The target is the chemotaxis protein CheW from Helicobacter: MNEQLKEVFDKQQNKKPTGEGVGFDEETLQVISFDVGSEEFAVPILNVKEIVKPIDYTRVPGTPNYVMGVFSLRGSIFPLINLRLRFGLSAIKQDQDTRYLVVYHKDEVVGFVIDKLNEAVRINYSDIDPVPDTISESEELMQGIGKREDRLITILRVENLLKRVF

The starting binder is a nanobody, numbered sequentially along its chain: QVQLQESGGGLVQAGGSLRLSCAASGTIDSINAMGWYRQAPGKQREWVAGITSLGATVYADFVKGRFTISRDNAKNTVFLQMNSLKPEDTAVYYCNRGGGYRPSGGEPWGKGTQVTVSS

In silico complex, binder last:
């Protein structure tokens, strides 16, 4: 577990949920929360390979503008995607909060540029409003909307997010 | 900086409808996620509805399917269709960025638009 991912887990262990139901032992989804623009997004923690600070990447010509290029991580090369551009937001200059979120599904691995890493969050499935993946192309990227405390968190559907890189 | 301008409020009888608009103008940032909020006299501002950047809509329980948030990206405008209005819906209505229970874009509140529902 890399240092950035460990930090996320350490933050979660210091934020014990309160008011969770006595006798409710169960169906929760654990996600890694992050910011892109003015919104909070998340991916299931089981799809997170690692989280790293920005590293050099190589531009690949002829790709969509949201594809920044490829980067090397411990001898493997992965695509790097600008999530702001992928979601139709304006690009911003990277800063000290910028992270690469490395996500996988099956054999596909992709790095995503995020504005800021938050923490791991446990959300009851009963607090997730599902979004069916057949409604519209933009809605295919959403697994659901998580409601936790005073936060609305868009939970991304990783398989569809990775499928559309190419 | 983004400037937010609410409009479409007014006086309406109970059971009636109003459509509020929130126009965004100004700087480079796009307005993909937006929320509607309201503040009745003597009460705290409360979240009413949100629309996320990917198009999902979420609503406060007290609107009970009476309100619908929508967005026209070509006009940089977010709407709140309010049907079956009740006197308890009387408030100043505001829009802001982020779509969640609290605004997350850092923009100051606009002037809002008054909605008054008579019995």
């Amino acid at each position: 577990m890399n240092e950035q991912l460990k930090e996320v887990f350490d933050k979660q262990q210091n934020k014990k949920p309160t008011g969770e139901g006595v006798g409710f032992d169960e169906e929760t989804l654990q996600v890694i929360s992050f910011d892109v623009g003015s919104e909070e997004f998340a991916v299931p923690i089981l799809n997170v390979k690692e989280i790293v600070k920005p590293i050099d990447y190589t531009r690949v010509p002829g790709t969509p503008n949201y594809v920044m290029g490829v980067f090397s991580l411990r001898g493997s090369i992965f695509p790097l995607i600008n999530l702001r551009l992928r979601f139709g937001l304006s690009a911003i200059k990277q800063d000290q909060d910028t992270r690469y979120l490395v996500v996988y599904h099956k054999d596909e691995v992709v790095g995503f540029v995020i504005d800021k890493l938050n923490e791991a969050v446990r959300i009851n499935y009963s607090d997730i409003d599902p979004v069916p993946d057949t409604i519209s192309e933009s809605e295919e990227l959403m697994q659901g909307i998580g409601k936790r405390e005073d936060r609305l968190i868009t939970i991304l559907r990783v398989e569809n997010l990775l499928k559309r890189v190419f | 900086q983004v400037q937010l301008q609410e409009s479409g409020g007014g006086l309406v009888q109970a059971g009636g409808s109003l459509r509020l608009s929130c126009a965004a103008s100004g700087t480079i940032d796009s307005i993909n996620a937006m929320g509607w909020y309201r503040q009745a006299p003597g009460k705290q501002r409360e979240w009413v509805a949100g629309i996320t950047s990917l198009g999902a809509t979420v609503y406060a329980d007290f609107v009970k399917g009476r309100f619908t948030i929508s967005r026209d990206n070509a006009k940089n405008t977010v709407f709140l269709q309010m049907n079956s209005l009740k006197p308890e819906d009387t408030a100043v209505y505001y829009c802001n960025r982020g779509g969640g229970y609290r605004p997350s874009g850092g923009e100051p509140w606009g002037k809002g638009t008054q909605v008054t529902v008579s019995s």

The binder's CDR2 sits on a hydrophobic patch of the target, with L54 against target F41, F87 and M142, and A56 and V58 beside target I145. Binder S53 hydrogen-bonds to target E39, CDR1 borders target E39 and L89, and CDR3 reaches target D150, R151 and L152. All structures and outcomes here come from computed models, not measurements. Each round changes the parent, the best binder so far.

I'd call the first round, S30T, L54M and R97L, a predicted loss. T30 adds a hydrogen bond to the backbone of target G88, and L97 settles against target S38. However, M54 trades target F41 for L141, and binder Y101 leaves target R151 and L152. Those losses may outweigh the gains.

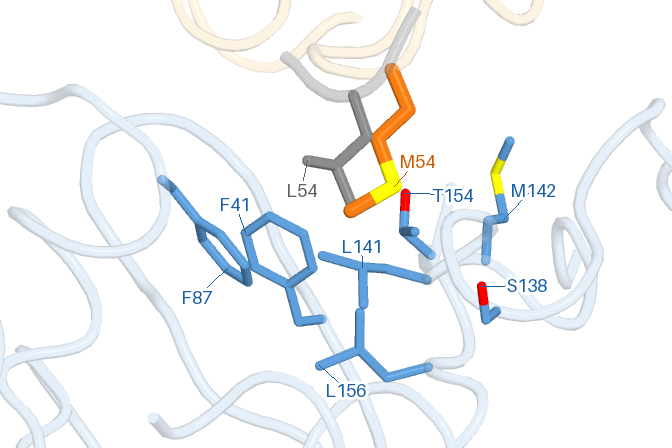
L54M among target F41, F87, L141 and M142, with the old side chain gray, the new one orange and target residues blue. Dashes in these pictures mark polar contacts in a single prediction; the text goes by what most predictions agree on, which may be fewer bonds.

Round two, Y101S: a worse binder by prediction. The CDR3 tyrosine lies across target D150, R151 and L152, and with serine the model cannot place the binder reliably. Serine is probably too short to cover that surface.

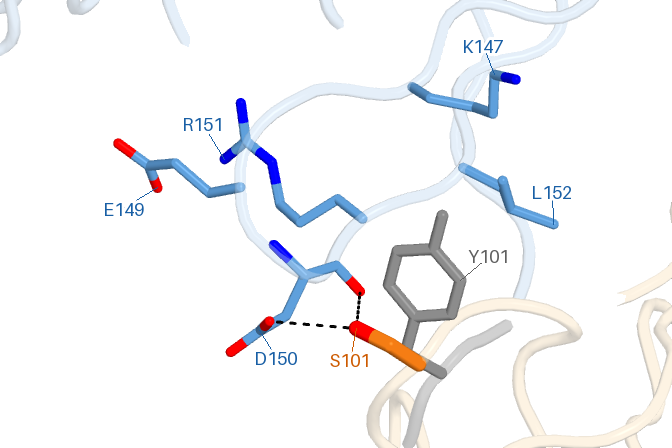
Y101S beside target D150, R151 and L152.

If T52I, V58L, Y101R and E107G are made together, the binder is expected to bind less well. In the parent, V58 meets target I145, T52 grazes it, Y101 covers target D150 to L152, and E107 has no lasting partner. The variant finds no dependable position, and no single change can be blamed.

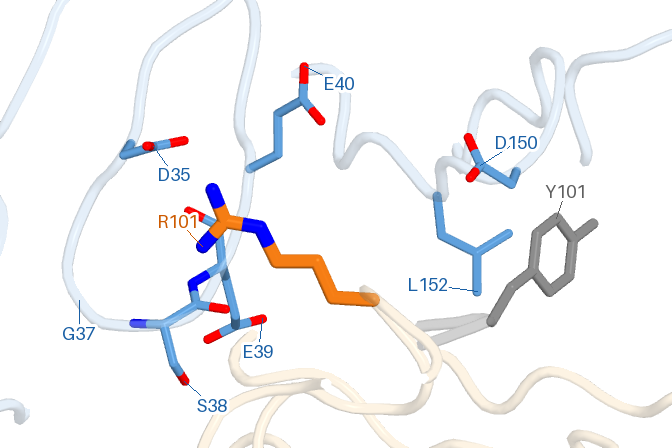
Y101R laid onto the parent's pose, near target E40, D150 and L152.

Round four puts A56G on the binder, and predicted binding goes up. Without its methyl group, this CDR2 position only brushes target M142 and I145, and the binder shifts. T52 now rests on target I145 and L152 and V58 reaches target D129, while N32 leaves target L89 and Y101 leaves target D150 and R151. Glycine plausibly lets the loop seat more closely. This design becomes the parent.

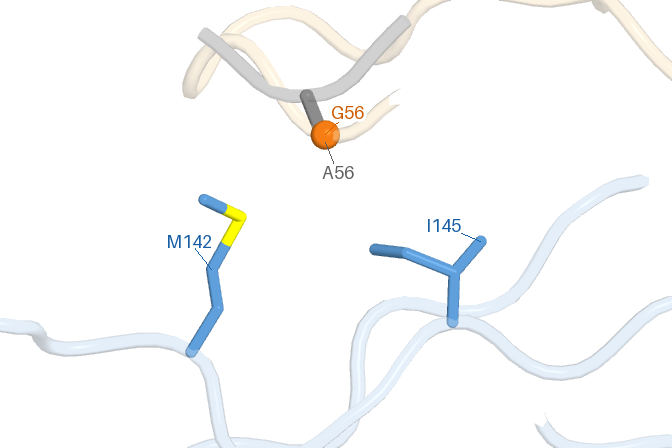
A56G next to target M142 and I145.

In this model, I31Y, L54F, R97Y and G99P appear to leave the binder far worse at binding, with no trustworthy pose. L54 fits among target F41, F87 and M142, whereas the other three positions only skim the target. A rigid ring may fit that patch poorly, and proline restricts CDR3, but these effects cannot be separated.

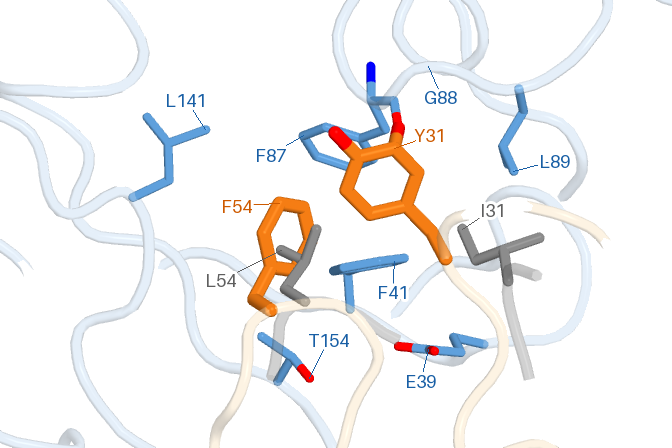
L54F and I31Y near target E39, F41, F87 and L89.

I'd call G100R, in round six, a step back for modelled binding. The CDR3 glycine lies lightly against target D150 to L152, while arginine forms salt bridges with target D35 and E40. Meanwhile N32 loses its hydrogen bond to target S38, T52 leaves target L152 and V58 leaves target D129. The new charge pairs seem to come at the expense of the fit elsewhere.

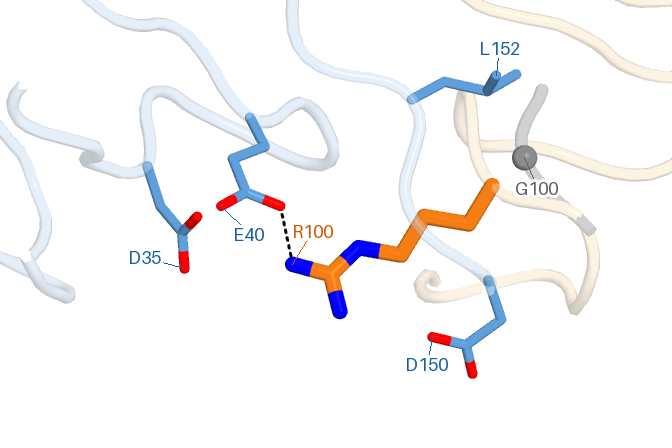
G100R near target D35, E40 and D150, with the old binder laid onto the new pose.

Round seven, I31A, N32D and Y101D: weaker predicted binding. A31 remains peripheral, and D32 keeps the hydrogen bond to target S38. D101 gives up tyrosine's packing with target R148 and E149 for a salt bridge to target K147 and a backbone hydrogen bond with E149, but V58 loses K147. Adding acids near an already acidic surface may also carry a cost.

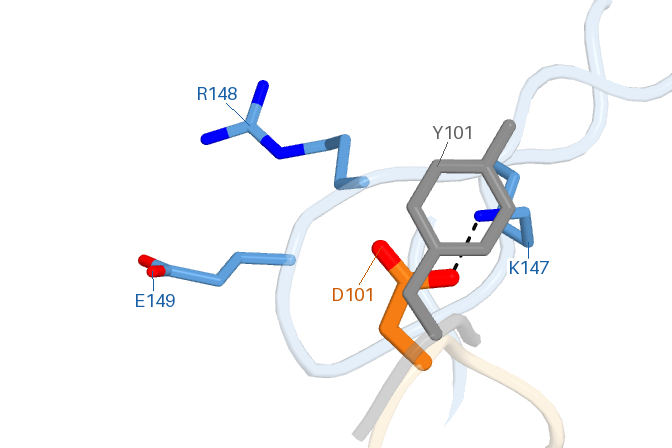
Y101D beside target K147, R148 and E149.

With P103T alone, the binder is predicted to bind worse. Neither residue keeps contact with the target, yet T52 loses target I145 and L152, and V58 loses target D129. The effect looks indirect, perhaps through the shape of CDR3.

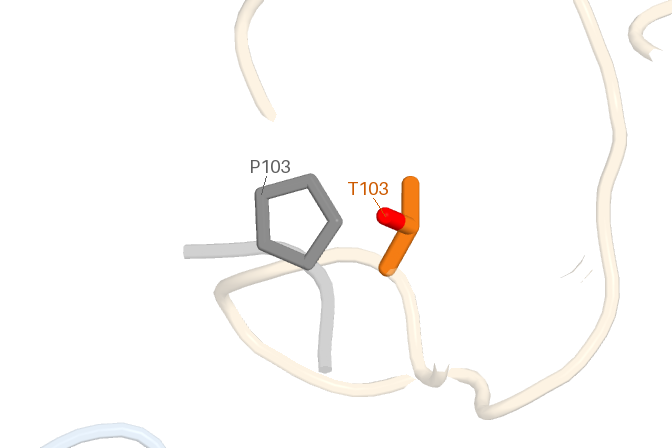
P103T, with no target residue close enough to draw.

Round nine brings V58L, R97H, G100R and S104Y, and computed binding falls far below the parent's. V58 nestles among target D129, I145, K147 and L152, while the three CDR3 positions touch the target only lightly. No reliable complex emerges. Leucine may crowd position 58, though G100R is already unfavorable alone on this parent.

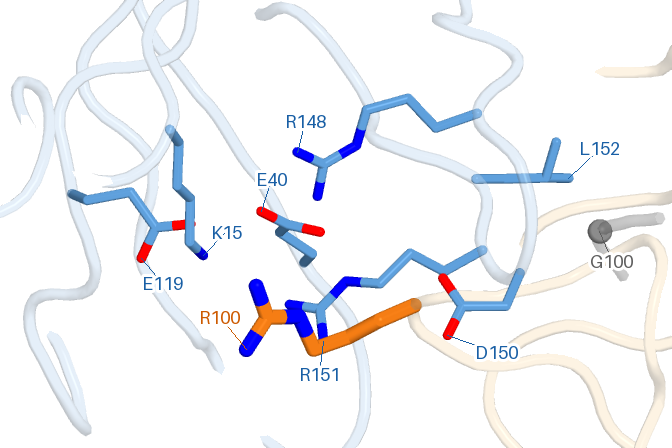
G100R laid onto the parent's pose, near target E40, D150 and L152.

In the model, I31W appears to weaken binding. Isoleucine grazes target E39, F87 and L89, but tryptophan finds no stable partner. T52 also comes away from target I145 and L152. A larger hydrophobic group presumably offers little if it does not lie against the target.

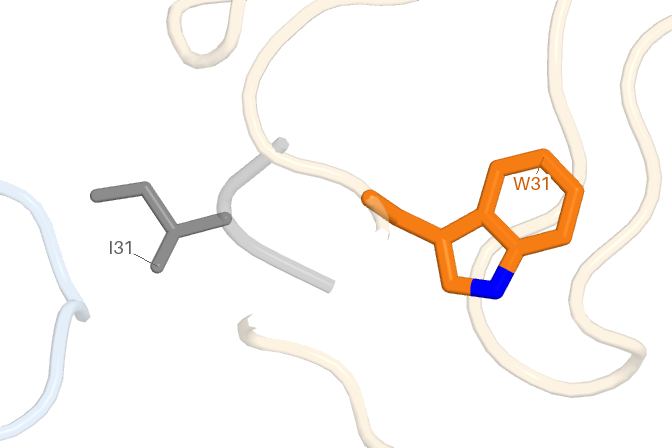
I31W with the old binder laid onto the new pose and no target residue close enough to draw.

I'd call A33F, S53Y and G98S a large predicted loss. A33 sits against target E39, S53 hydrogen-bonds to that same glutamate, and G98 skims target L152. The variant cannot be positioned with confidence, possibly because two aromatic rings crowd the space around E39.

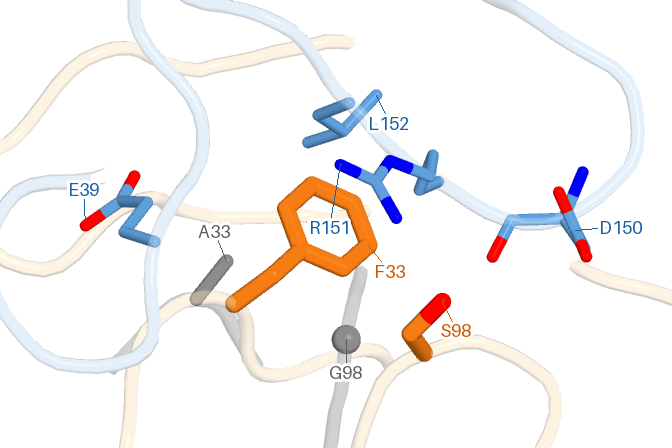
A33F and G98S laid onto the parent's pose, near target E39 and L152.

Round twelve, S53E, L54R, G100S and Y101W: a far worse binder in the calculation, with an uncertain pose. In CDR3, the changes replace a light contact at 100 and tyrosine's packing with target R148 and E149. In CDR2, they would put an acid beside target E39 and a charge into the hydrophobic patch at target F41, F87 and M142. Both are likely liabilities.

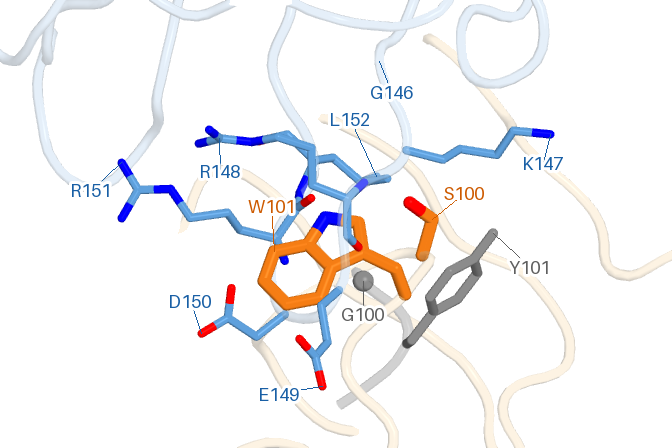
Y101W and G100S laid onto the parent's pose, along target K147 to L152.

If D29N, T52D, G98D and Y101L are made, the binder is expected to bind much worse. The parent's D29 touches target L89 and its Y101 touches target R148 and E149, while T52 and G98 face target L152. The model finds no settled arrangement. Aspartates may suit that greasy surface poorly, since burying a charge strips away its water.

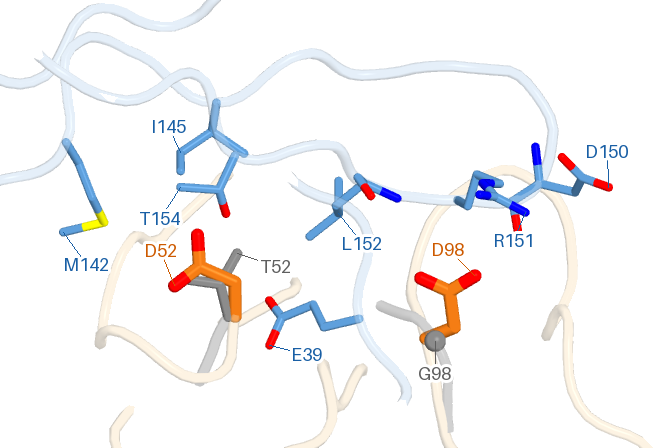
T52D and G98D laid onto the parent's pose, near target I145, D150 and L152.

With T52I, G56S and P103T on the binder, predicted binding drops sharply and the placement becomes unreliable. T52 rests on target I145 and L152, with G56 close to target M142 and I145. Extra bulk at either could undo the seating from round four, although the noncontacting P103T is also unfavorable alone.

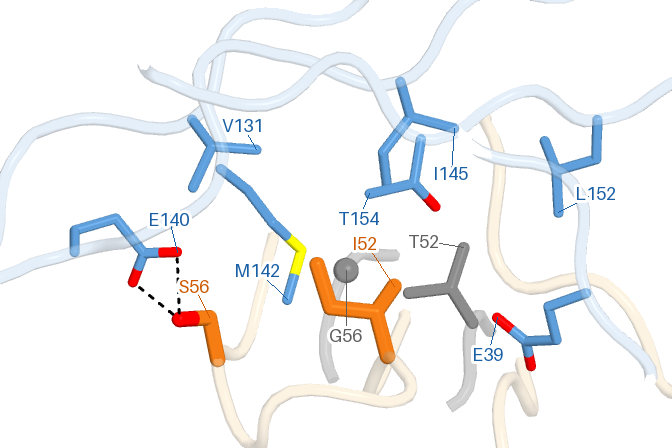
T52I and G56S near target M142, I145 and L152.

In this model, N32Q, G100R and Y101R appear to improve binding. The longer Q32 keeps the hydrogen bond to target S38, adds bonds to the backbone of target V36 and S38, and lies against target G37, E39 and L89. R100 now rests on target D150 and L152. R101 hydrogen-bonds to the backbone of target E149 and D150, and an unfavorable approach between binder K64 and target K147 disappears. Arginines plausibly suit this acidic loop, but G100R alone loses ground, so context matters. All three changes enter the parent.

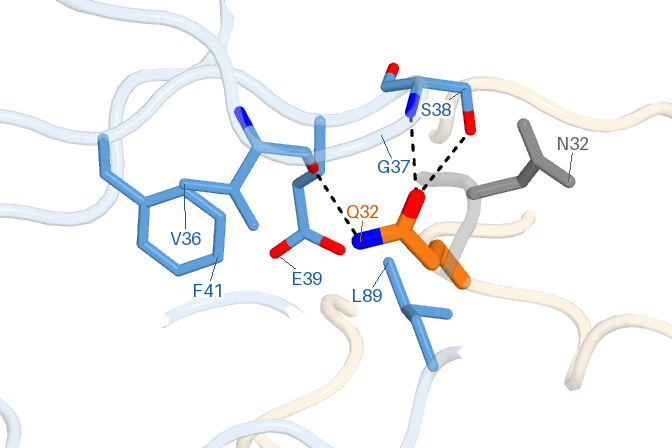
N32Q beside target V36, G37, S38, E39 and L89.

I'd call D29S, Q32S, G56S and R101Y a major setback for predicted binding, and no convincing pose remains. The parent's D29 forms a salt bridge with target R84 and hydrogen-bonds to target S90, and serine cannot supply that charge. The set also shortens Q32, removes the arginine beside target E149 and D150, and adds bulk near target I145. Any of these could contribute.

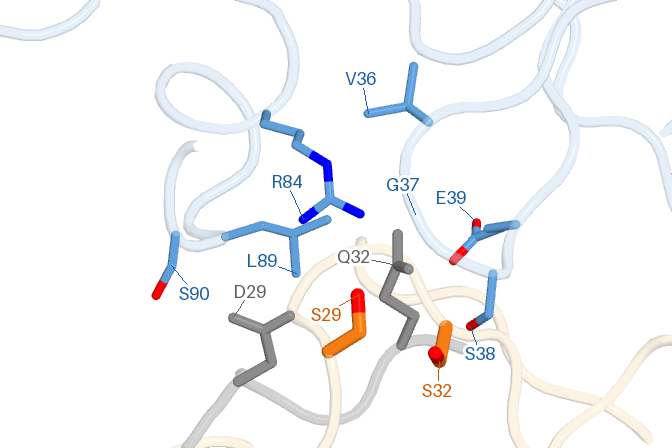
Q32S and D29S laid onto the parent's pose, near target S38, E39, R84 and S90.

Round seventeen, I31L, S53R, V58A and P103T: a better binder by prediction. R53 keeps the backbone hydrogen bond to target E39, gives up serine's side-chain bond, and reaches target F87 and L89, bonding to the F87 backbone. The smaller A58 retains target D129, I145 and K147, while framework W47 takes up target L152. T57 meets target P132 and the Y59 backbone bonds to target D129, though Q32 loses its backbone partners. L31 only brushes target E39, and T103 makes no steady contact. A closer CDR2 fit is a plausible explanation, but no change is isolated. All four are carried forward.

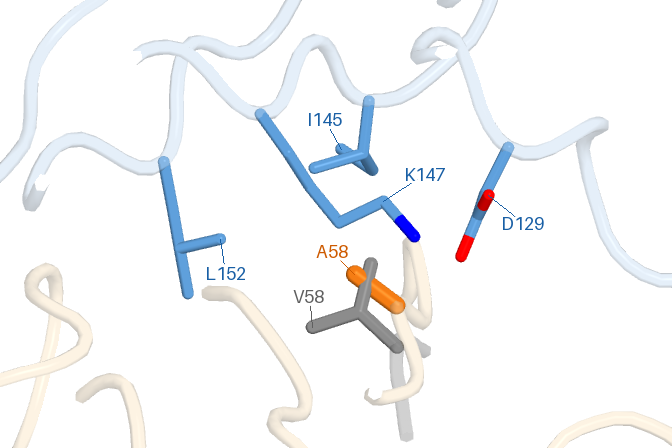
V58A among target D129, I145, K147 and L152.

If D29S, R53K, Y59T and G99A are made, the binder is predicted to bind far worse, with no dependable pose. Lysine keeps the charge of R53 but lacks the broad guanidinium group that may suit target F87. Y59 bonds through its backbone to target D129 and K147, which threonine could in principle also do. D29 and G99 make only glancing contacts, so the cause remains open.

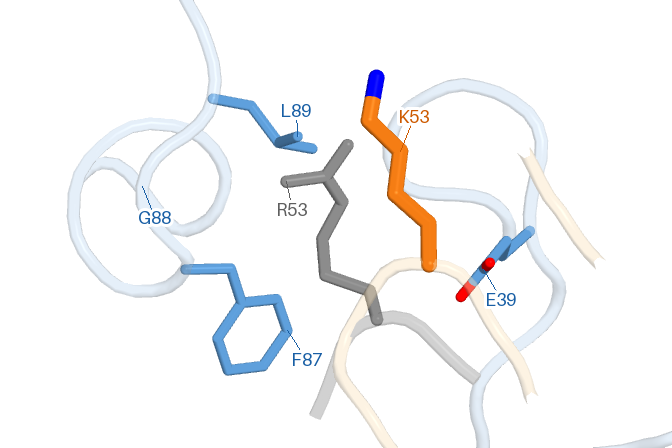
R53K near target E39, F87, G88 and L89.

The best design is the one from round seventeen, predicted to bind far better than the start, with a confidently modelled interface. It carries I31L, N32Q, S53R, A56G, V58A, G100R, Y101R and P103T: QVQLQESGGGLVQAGGSLRLSCAASGTIDSLQAMGWYRQAPGKQREWVAGITRLGGTAYADFVKGRFTISRDNAKNTVFLQMNSLKPEDTAVYYCNRGGRRRTSGGEPWGKGTQVTVSS

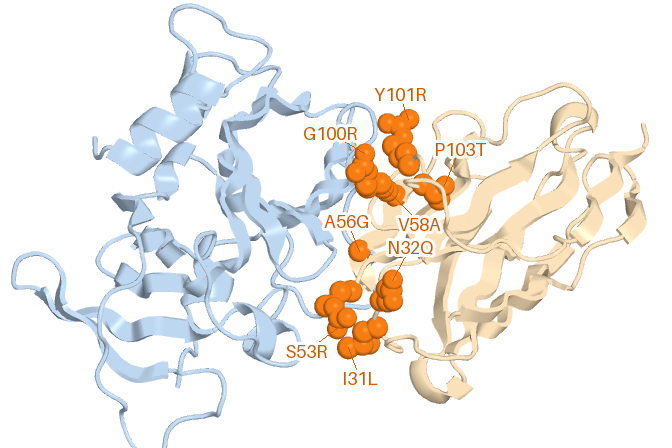
The final complex, with the target pale blue, the binder pale orange and side chains that differ from the start as orange spheres.

The predictions favor a binder whose CDR2 lies close to the target's hydrophobic patch. That means leucine at 54 for target F41, F87 and M142, glycine at 56, and small residues at 33 and 58, beside target E39 and I145 respectively. Arginine at 53 spans target E39, F87 and L89. The Y59 backbone bonds to target D129 and K147, while framework W47 covers target L152 and framework D61 pairs with K147. In CDR3, arginines at 100 to 102 suit the acidic loop at target E149 and D150. Apart from A56G, the successful changes come in groups, so their individual value is uncertain.

The same predictions argue against serine at 101 and tryptophan at 31 and, more tentatively, against bulk at 33, 52, 56 and 58 or charges facing the hydrophobic patch. They also disfavor new salt bridges that cost CDR2 its contacts.